# Reading an antibody interface on a bacterial DUF86 protein

The starting design is an antibody Fv that sits across a helical face of a bacterial DUF86 domain-containing protein. All structures and outcomes here are model predictions, not experimental results.

Target sequence: MPELDVKRLKRYCLTIQENIEDICYLLSEYSDQELLGKRYLLKSLKYSLVEVAEAMANTLQHMLAKLKGEAAESYLEVAEKARRAELMDVELLGRLLFFFKFRNLLIHRYWEIDDKRLLKETRKGYRDFQVFVNKINELLEKR

Starting design: VH: EVQLVESGGGLVQPGGSLRLSCAASEFKVEGGSMSWVRQAPGKGLEWVSVIDVGGGTSYADSVKGRFTISRDSSKNTLYLQMNSLRAEDTAVYYCARKLLPKNSYYWGQGTLVTVSS VL: DIQMTQPPSPLFASVGDRVTITCRASQSDDFEIAWYQQKPGKAPKLLIYKASRLASGVPSRFSGSGSETEFTLTISSLQPDDFATYYCQQRDFYEQTFGQGTKVEIK

Modelled complex:
């Protein structure tokens, strides 16, 4: 039977959980105008989003490798293969796709980042990061 | 100044019910995970419950099925509904929350619940 | 469930002593370890988070170390204000458990 590396997955989930708390705090305590007007707050939000996207991608890549024997060459490919393989709820993974694309955009630095759209999508979707963690915890409790 | 103020404790008979409140100031209760922790007289700290960012809840085995954690953003208040109370539920109940940017963990002053005939 | 075990209380010490309090986890998992100080009639106060990081406003004589299943809180030179009960706590996803506490008392 293929074996998931439980310690690794828990480490990814801890990273996601810590950054969810930071994201939730920033969004609950500051308006969009305040976030757009204060560069250090916006950079802090972007950093936390990258950390979450990276940990989610690493989680899915691990699951693809161990459960399906597959590899992926990019974060978008990881998300698409995970959806196709139904490693997790397909609708959830579809809603998270924006955040995988955002991480790629930030890394290349060649693309214009639309901060207003980023805030809108983050406010709409950040609770799905918690759903992701909860689903992994459920899998780990089953083994 | 960040404050968490618990209320609703008191004397109740075994089998009874009680609802604890934790009023927050200087932050929003929906802006992060929040917890209840209790301490029986002369004993150590015992985690009771947590409500996460997405509204998911977890409970210690000793209270599962009897206690319910919830929050009300309009009143900026965390709640603990305690049903089927037992003598071993006698404790000071604290609410707690991690806050940024200081990476601090804040506790209320506690409210005493006494379960006795 | 992860159990956190601290040595029996009390631990007797004198002002100026180096005091070491241990905490053992029942499982070797990655989780956040925190240390708290509590004085009678007061709420607990965070000292150390992530096993080794000093919380804001905490004196530098406090330090934390350890990994896997063994964790240590050290007070390098005990002060009169340090006579209190110390708890370790693990935070793993939705489970948060405390050790039994170690009371540091005057010798």
């Amino acid at each position: 039977m293929p074996e998931l590396d439980v310690k690794r997955l828990k480490r990814y989930c801890l990273t996601i959980q810590e950054n969810i708390e930071d994201i939730c705090y920033l969004l609950s305590e500051y308006s969009d105008q305040e976030l757009l007007g204060k560069r250090y707050l916006l950079k802090s939000l972007k950093y936390s989003l990258v950390e979450v996207a990276e940990a989610m991608a690493n989680t899915l890549q691990h699951m693809l490798a161990k459960l399906k024997g597959e590899a992926a060459e990019s974060y978008l490919e990881v998300a698409e293969k995970a959806r196709r393989a139904e490693l997790m709820d397909v609708e959830l993974l579809g809603r998270l796709l924006f955040f995988f694309k955002f991480r790629n955009l930030l890394i290349h630095r060649y693309w214009e980042i639309d901060d207003k759209r980023l805030l809108k999508e983050t406010r709409k979707g950040y609770r799905d990061f918690q759903v992701f963690v909860n689903k992994i915890n459920e899998l780990l409790e089953k083994r | 100044e960040v404050q968490l103020v618990e209320s609703g404790g008191g004397l109740v008979q075994p089998g009874g019910s009680l609802r604890l409140s934790c009023a927050a100031s200087e932050f929003k209760v929906e802006g992060g995970s929040m917890s209840w922790v209790r301490q029986a007289p002369g004993k150590g700290l015992e985690w009771v419950s947590v409500i996460d960012v997405g509204g998911g809840t977890s409970y210690a085995d000793s209270v599962k099925g009897r206690f319910t954690i919830s929050r009300d953003s309009s009143k900026n208040t965390l709640y603990l509904q305690m049903n089927s109370l037992r003598a071993e539920d006698t404790a000071v109940y604290y609410c707690a929350r991690k806050l940024l940017p200081k990476n601090s963990y804040y506790w209320g002053q506690g409210t005493l619940v006494t379960v006795s005939s | 469930d992860i159990q956190m075990t601290q040595p029996p209380s009390p631990l007797f010490a004198s002002v100026g002593d180096r005091v070491t309090i241990t905490c053992r986890a029942s499982q070797s998992d990655d989780f956040e370890i925190a240390w708290y100080q509590q004085k009678p009639g007061k709420a607990p106060k965070l000292l150390i988070y992530k096993a080794s990081r000093l919380a804001s406003g905490v004196p530098s004589r406090f330090s934390g170390s350890g990994s896997e299943t063994e964790f240590t809180l050290t007070i390098s030179s005990l002060q009169p204000d340090d006579f209190a009960t110390y708890y370790c706590q693990q935070r793993d996803f939705y489970e948060q458990t405390f050790g039994q506490g170690t009371k540091v008392e005057i010798k």

Numbering runs sequentially along each chain. Heavy-chain loops cover target Glu21, Tyr25, Tyr126 and Gln130, while acidic light-chain residues pair with target Lys7, Lys10 and Arg11. Each mutant is built on, and compared with, the best design so far, called the working design.

## Mutant 1

Heavy-chain Gly31, Ser33 and Leu100 hydrogen-bond to target Tyr25, Glu21 and Tyr25, respectively, and light-chain Asp29 pairs with target Lys10. Is predicted binding better, worse or the same with heavy-chain Gly31→His, Ser33→Pro and Leu100→Arg plus light-chain Asp29→Val?

Far worse. No reliable pose emerges. Proline and valine cannot reproduce the old polar contacts, which may contribute, but no mutation is tested alone.

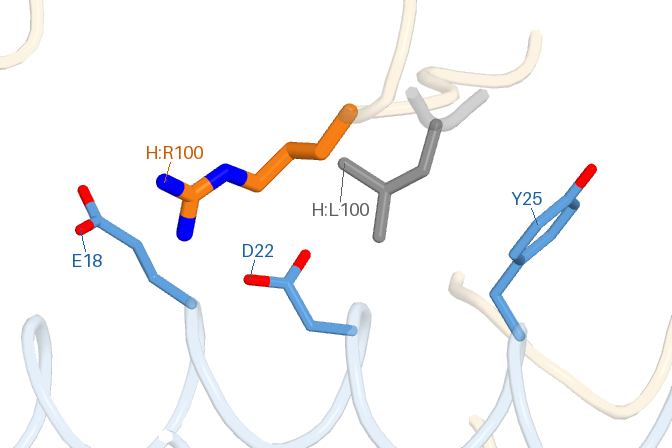
Heavy-chain Leu100→Arg, overlaid on the earlier pose near target Glu18, Asp22 and Tyr25, with the old side chain gray, the new orange and target residues blue. These views use one predicted model apiece and draw its polar contacts as dashes; some don't hold up in repeat predictions, and the text doesn't count them.

## Mutant 2

Heavy-chain Gly31 and Leu99 contact target Tyr25, and heavy-chain Gly54 grazes target Arg127 and Gln130. Light-chain Glu32 lies near the like-charged target Glu18. What happens to modelled binding with heavy-chain Gly31→Tyr, Gly54→Ala and Leu99→Phe plus light-chain Glu32→Gln?

It improves, and this becomes the working design. The pose shifts, and heavy-chain Tyr31 packs against target Cys24, Leu27, Ser28 and Tyr126 while hydrogen-bonding to Arg123. Heavy-chain Ala54 meets target Gln130, heavy-chain Phe99 keeps target Tyr25, and light-chain Gln32 hydrogen-bonds to target Glu18. Added packing and relieved repulsion plausibly share the credit.

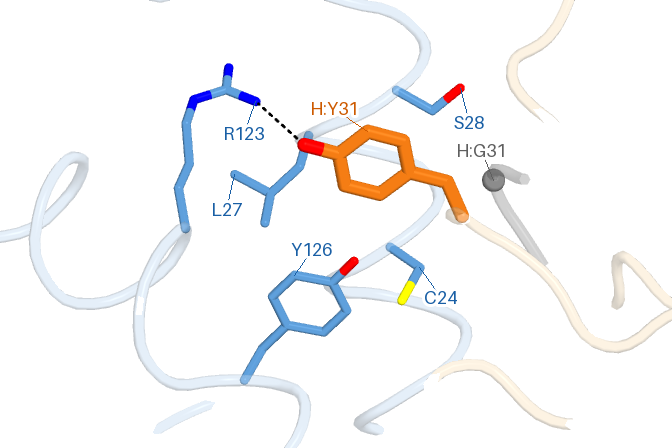
Heavy-chain Gly31→Tyr with target Cys24, Leu27, Ser28, Arg123 and Tyr126.

## Mutant 3

Heavy-chain Lys98 has no stable target contact, and light-chain Asp30 now only brushes target Leu14. Do heavy-chain Lys98→Arg and light-chain Asp30→Val make the predicted binding less effective?

No, more effective, and both are carried forward. Neither new residue holds a consistent contact in this model, so the contacts leave the gain unexplained.

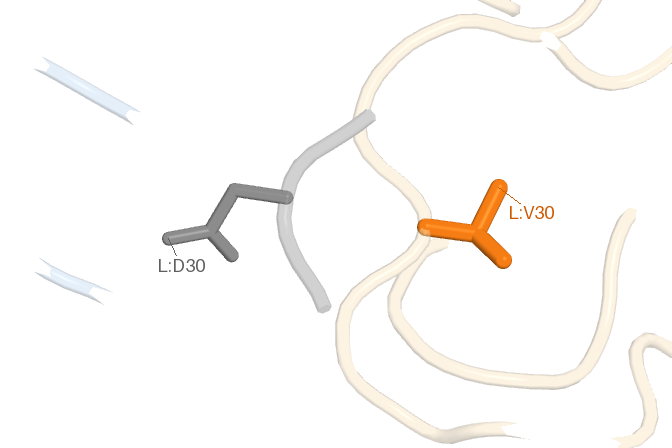
Light-chain Asp30→Val, with the old binder overlaid on the new pose and no target residue close enough to draw.

## Mutant 4

Heavy-chain Tyr31 rests on target Cys24, Ser28 and Tyr126, and heavy-chain Asp52 hydrogen-bonds to target Asn134. Light-chain Phe31 touches target Lys10, and light-chain Tyr94 target Asn137 and Glu141. Where does predicted binding stand after heavy-chain Tyr31→His and Asp52→Leu plus light-chain Phe31→Asp and Tyr94→Asn?

Far below the working design, with no dependable pose. Replacing three large aromatics and a hydrogen-bonding carboxylate probably removes too much at once.

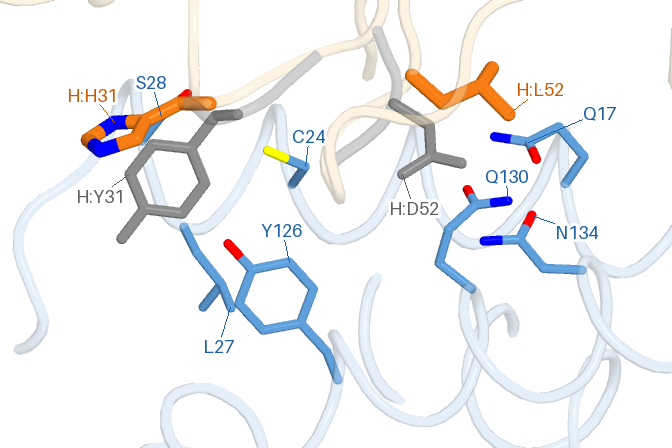
Heavy-chain Tyr31→His and Asp52→Leu with target Cys24, Tyr126, Gln130 and Asn134.

## Mutant 5

Heavy-chain Gly32 and Ser33 have no firm contacts, heavy-chain Gly56 skims target Asn134, and light-chain Tyr94 packs on target Asn137 and Glu141. What is expected from heavy-chain Gly32→Asn, Ser33→Asn and Gly56→Met plus light-chain Tyr94→Glu?

Predicted binding weakens. Heavy-chain Met56 packs against target Asn134, but the new asparagines hardly reach the target and light-chain Glu94 loses contact. A carboxylate may be unwelcome near target Glu141.

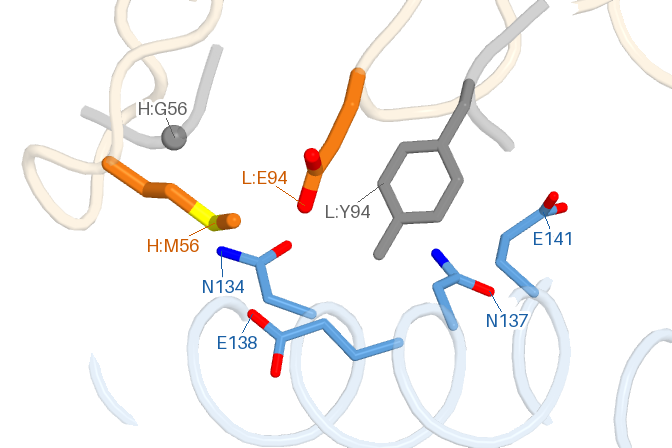
Light-chain Tyr94→Glu and heavy-chain Gly56→Met with target Asn134, Asn137, Glu138 and Glu141.

## Mutant 6

Heavy-chain Val53 packs on target Tyr126 and Gln130, and its backbone bonds to Arg127. Light-chain Tyr94 meets target Asn137 and Glu141. Heavy-chain Glu26 and light-chain Ser28 graze target Glu29 and Lys7, respectively. Do heavy-chain Glu26→Asp and Val53→Phe plus light-chain Ser28→Glu and Tyr94→Met reduce predicted binding?

Yes, greatly, and the model finds no convincing pose. Phenylalanine may be too bulky for valine's place, though the other mutations could also be responsible.

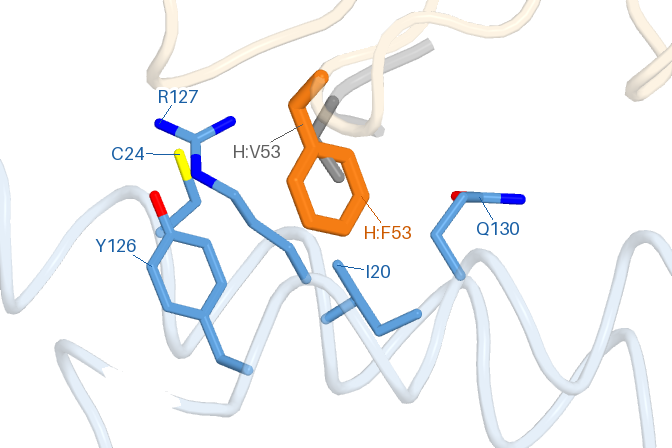
Heavy-chain Val53→Phe with target Ile20, Cys24, Tyr126, Arg127 and Gln130.

## Mutant 7

Light-chain Ser28 lightly touches target Lys7, and light-chain Phe31 lies against target Lys10. Is the mutant with Ser28→Lys and Phe31→Arg predicted to bind better, worse or the same?

Much worse. Light-chain Lys28 finds no partner, Arg31 sits near the positive target Lys7, and light-chain Phe93 loses its packing on target Cys13, Leu14 and Asn137. Repulsion from this basic patch is the likely cause.

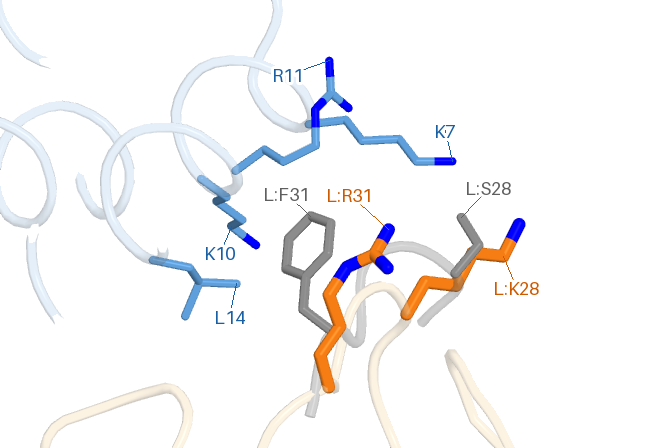
Light-chain Phe31→Arg and Ser28→Lys with target Lys7, Lys10, Arg11 and Leu14.

## Mutant 8

Heavy-chain Glu30 brushes target Tyr126 and Arg127, and heavy-chain Gly56 target Asn134. Heavy-chain Arg97 and light-chain Asp92 lack stable contacts. What happens to computed binding with heavy-chain Glu30→Asp, Gly56→Asp and Arg97→Lys plus light-chain Asp92→Gly?

It gets much weaker. Heavy-chain Asp56 gains a hydrogen bond to target Asn134, and the other three positions engage much as before. The contacts do not explain the drop; altered loop support is one possibility.

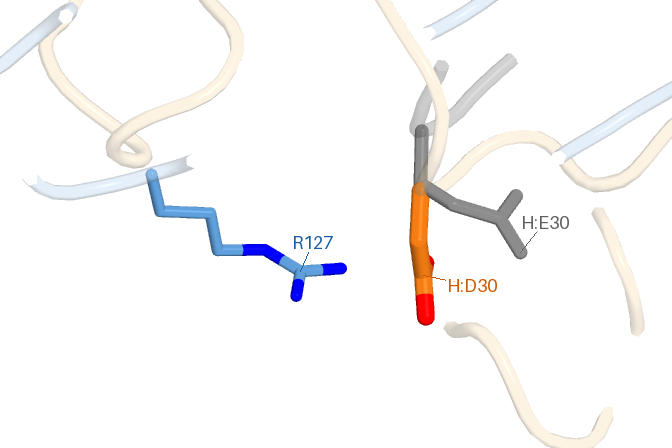
Heavy-chain Glu30→Asp with target Arg127.

## Mutant 9

Heavy-chain Val53 sits against target Tyr126 and Gln130, with a backbone bond to Arg127. Does Val53→Ala alone make the binder less effective in the prediction?

Yes, by a wide margin, and no trustworthy pose remains. Alanine lacks valine's two branching methyl groups, so a snug nonpolar fit here appears to anchor the interface.

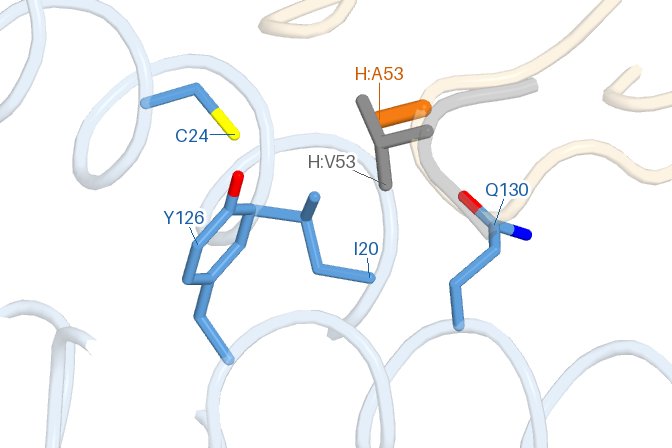
Heavy-chain Val53→Ala, overlaid on the earlier pose near target Ile20, Cys24, Tyr126 and Gln130.

## Mutant 10

Heavy-chain Pro101, in CDR-H3, rests on target Tyr25. Is Pro101→Ser predicted to be better, worse or the same?

Better, and it joins the working design. Ser101 packs on target Glu18 and makes a backbone hydrogen bond to Glu21, while heavy-chain Lys28, Glu30 and Tyr31 gain hydrogen bonds to the target. Serine offers the backbone NH that proline lacks, and its small side chain probably helps seat the loop.

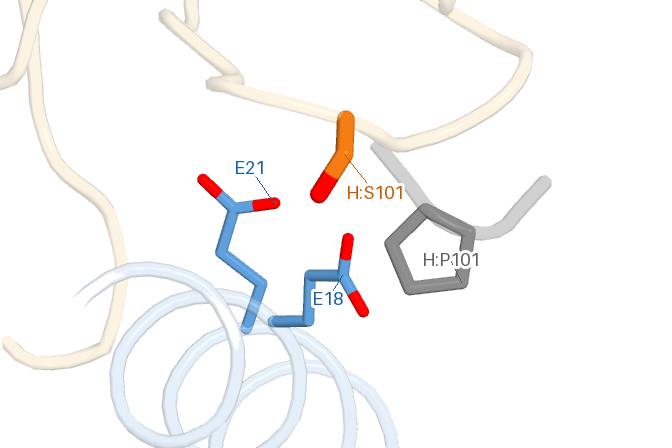
Heavy-chain Pro101→Ser with target Glu18 and Glu21, the old binder overlaid on the new pose.

## Mutant 11

Heavy-chain Tyr31 contacts target Cys24, Leu27, Ser28, Arg123 and Tyr126, while heavy-chain Arg97 skims target Tyr25, Ser28 and Glu29. How does modelled binding respond to Tyr31→Asn and Arg97→Phe?

It falls sharply. Heavy-chain Asn31 keeps only target Cys24 and Ser28, Phe97 has no lasting contact, and heavy-chain Val53 leaves target Tyr126. Asparagine seems too small to span the patch, although Phe97 may share the blame.

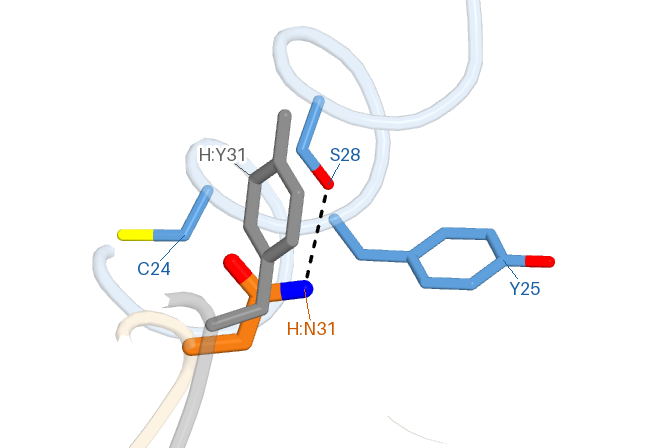
Heavy-chain Tyr31→Asn with target Cys24, Tyr25 and Ser28, the old binder overlaid on the new pose.

## Mutant 12

Light-chain Arg53, in CDR-L2, makes no regular target contact. Does Arg53→Phe weaken predicted binding?

No, it is about equally effective, and the working design keeps arginine. Phenylalanine also stays clear of the target, which probably explains the tolerance.

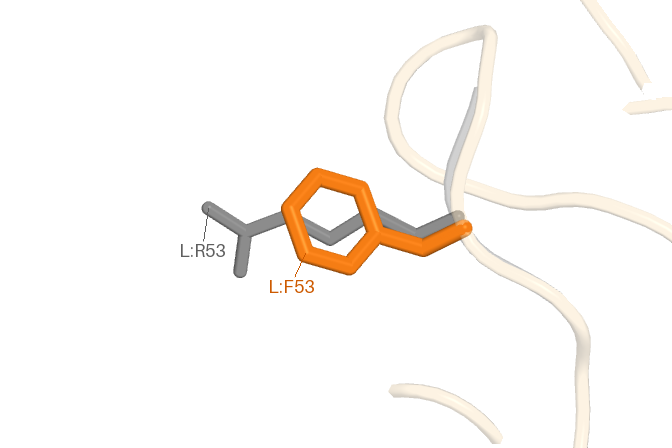
Light-chain Arg53→Phe, with no target residue close enough to draw.

## Mutant 13

Light-chain Glu95, in CDR-L3, has no persistent target contact. Is predicted binding better, worse or unchanged with Glu95→Pro?

Worse. Proline makes no contact either, but heavy-chain Leu100 leaves target Leu14 and heavy-chain Lys102 loses its packing on target Glu21. A stiffer backbone may disturb the neighbouring loops.

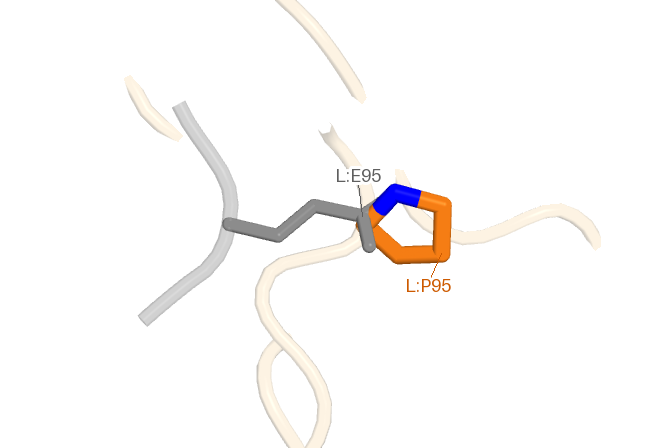
Light-chain Glu95→Pro, with no target residue near enough to show.

## Mutant 14

Heavy-chain Ser101 packs on target Glu18 and bonds through its backbone to Glu21. What happens to predicted binding with Ser101→Gly?

It gets weaker. Glycine holds neither contact, though heavy-chain Arg98 gains a salt bridge to target Glu21. A backbone NH alone seems insufficient: serine probably also supplies packing and limits flexibility.

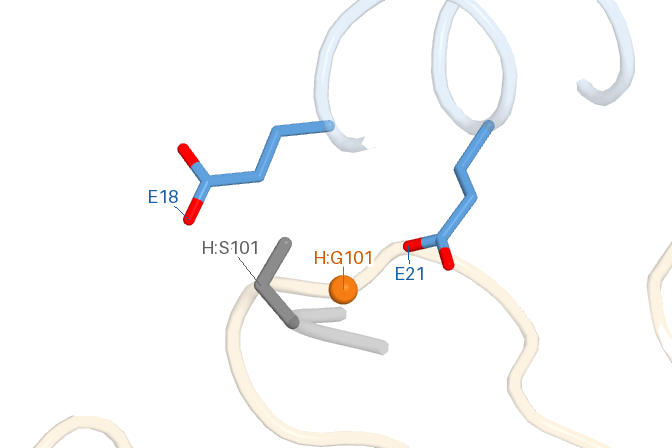
Heavy-chain Ser101→Gly with target Glu18 and Glu21.

## Mutant 15

Heavy-chain Lys102 packs on target Glu21 and salt-bridges to Asp22, while light-chain Gln96 has no settled contact. Do heavy-chain Lys102→Arg and light-chain Gln96→Tyr lower expected binding?

Yes. Heavy-chain Arg102 keeps the salt bridge but loses the packing, light-chain Tyr96 adds no contact, and several CDR-H1 hydrogen bonds disappear. Keeping the charge may not preserve the fit, but either mutation could be the cause.

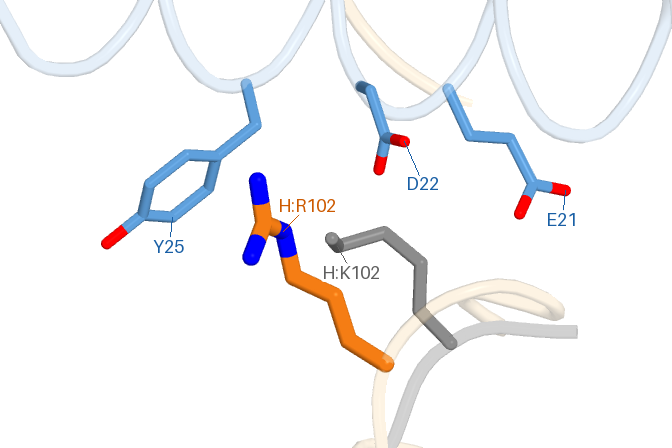
Heavy-chain Lys102→Arg with target Glu21, Asp22 and Tyr25.

## Mutant 16

Heavy-chain Val53 contacts target Tyr126, Arg127 and Gln130, and heavy-chain Ala54 also touches Gln130. Are Val53→Thr and Ala54→Ile together predicted to be better, worse or the same?

Far worse. Heavy-chain Ile54 packs on target Arg127, Gln130 and Val131, but Thr53 only grazes the surface. Threonine's hydroxyl may suit this spot poorly despite its valine-like shape, or isoleucine may prop the loop away.

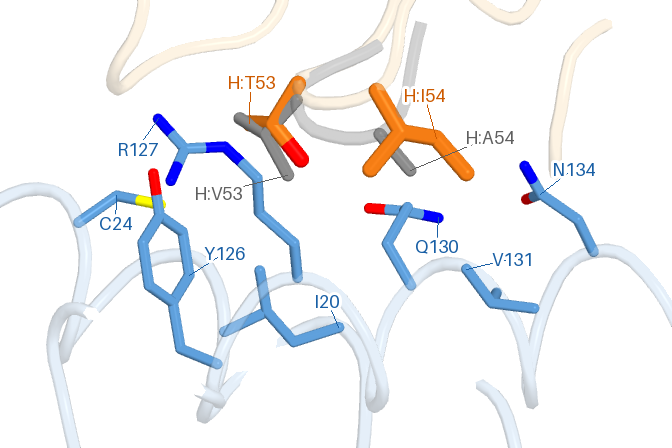
Heavy-chain Val53→Thr and Ala54→Ile with target Tyr126, Arg127, Gln130 and Val131.

## Mutant 17

Heavy-chain Leu100 contacts target Leu14, Gln17 and Glu21, and light-chain Tyr94 hydrogen-bonds to target Asn134. Heavy-chain Lys102 and light-chain Lys50 pair with target Asp22 and Glu18, respectively. What does the model expect from heavy-chain Leu100→Trp and Lys102→Arg plus light-chain Lys50→Thr and Tyr94→Phe?

Predicted binding weakens. Heavy-chain Trp100 packs on target Gln17 and Glu21, and light-chain Phe94 spreads from target Asn134 to Glu141, but both salt bridges and the tyrosine's hydrogen bond vanish. The new packing probably cannot repay those losses.

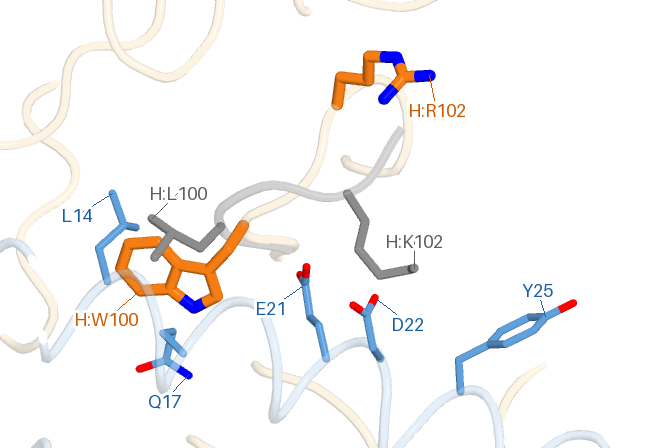
Heavy-chain Leu100→Trp and Lys102→Arg with target Leu14, Gln17, Glu21, Asp22 and Tyr25.

## What this target wants

The best design is mutant 10, with a confidently modelled interface and far better predicted binding than the start. It carries heavy-chain Gly31→Tyr, Gly54→Ala, Lys98→Arg, Leu99→Phe and Pro101→Ser, plus light-chain Asp30→Val and Glu32→Gln.

Final design: VH: EVQLVESGGGLVQPGGSLRLSCAASEFKVEYGSMSWVRQAPGKGLEWVSVIDVAGGTSYADSVKGRFTISRDSSKNTLYLQMNSLRAEDTAVYYCARRFLSKNSYYWGQGTLVTVSS VL: DIQMTQPPSPLFASVGDRVTITCRASQSDVFQIAWYQQKPGKAPKLLIYKASRLASGVPSRFSGSGSETEFTLTISSLQPDDFATYYCQQRDFYEQTFGQGTKVEIK

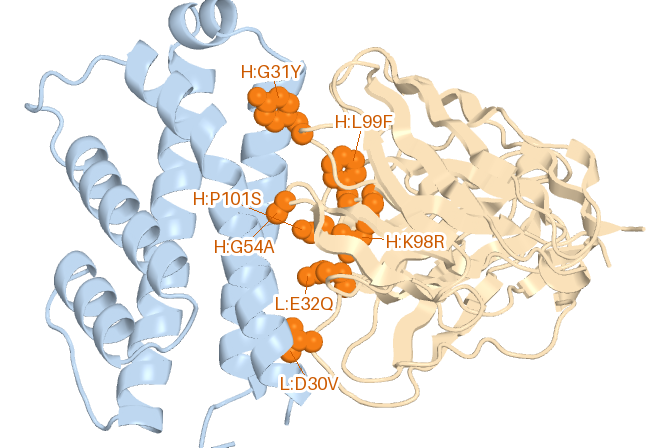
The final complex, with the target pale blue, the binder pale orange and side chains that differ from the start as orange spheres.

The predictions favor heavy-chain valine at 53, against target Tyr126 and Gln130, and heavy-chain serine at 101, beside target Glu18 and Glu21. Single mutations support both. Combined mutations also point to a large aromatic at heavy-chain 31, spanning target Cys24, Leu27 and Tyr126.

Around these anchors, the models favor matching charges: heavy-chain Lys102 and light-chain Lys50 against target Asp22 and Glu18, and light-chain Asp29 against target Lys10. In the final model, light-chain Val30 and Phe93 add nonpolar packing around target Leu14, while heavy-chain Asp52 and light-chain Tyr94 hydrogen-bond to target Asn134.

The predictions argue against positive residues facing target Lys7 and Lys10, smaller side chains at heavy-chain 31 or 53, glycine or proline at heavy-chain 101, and proline at light-chain 95.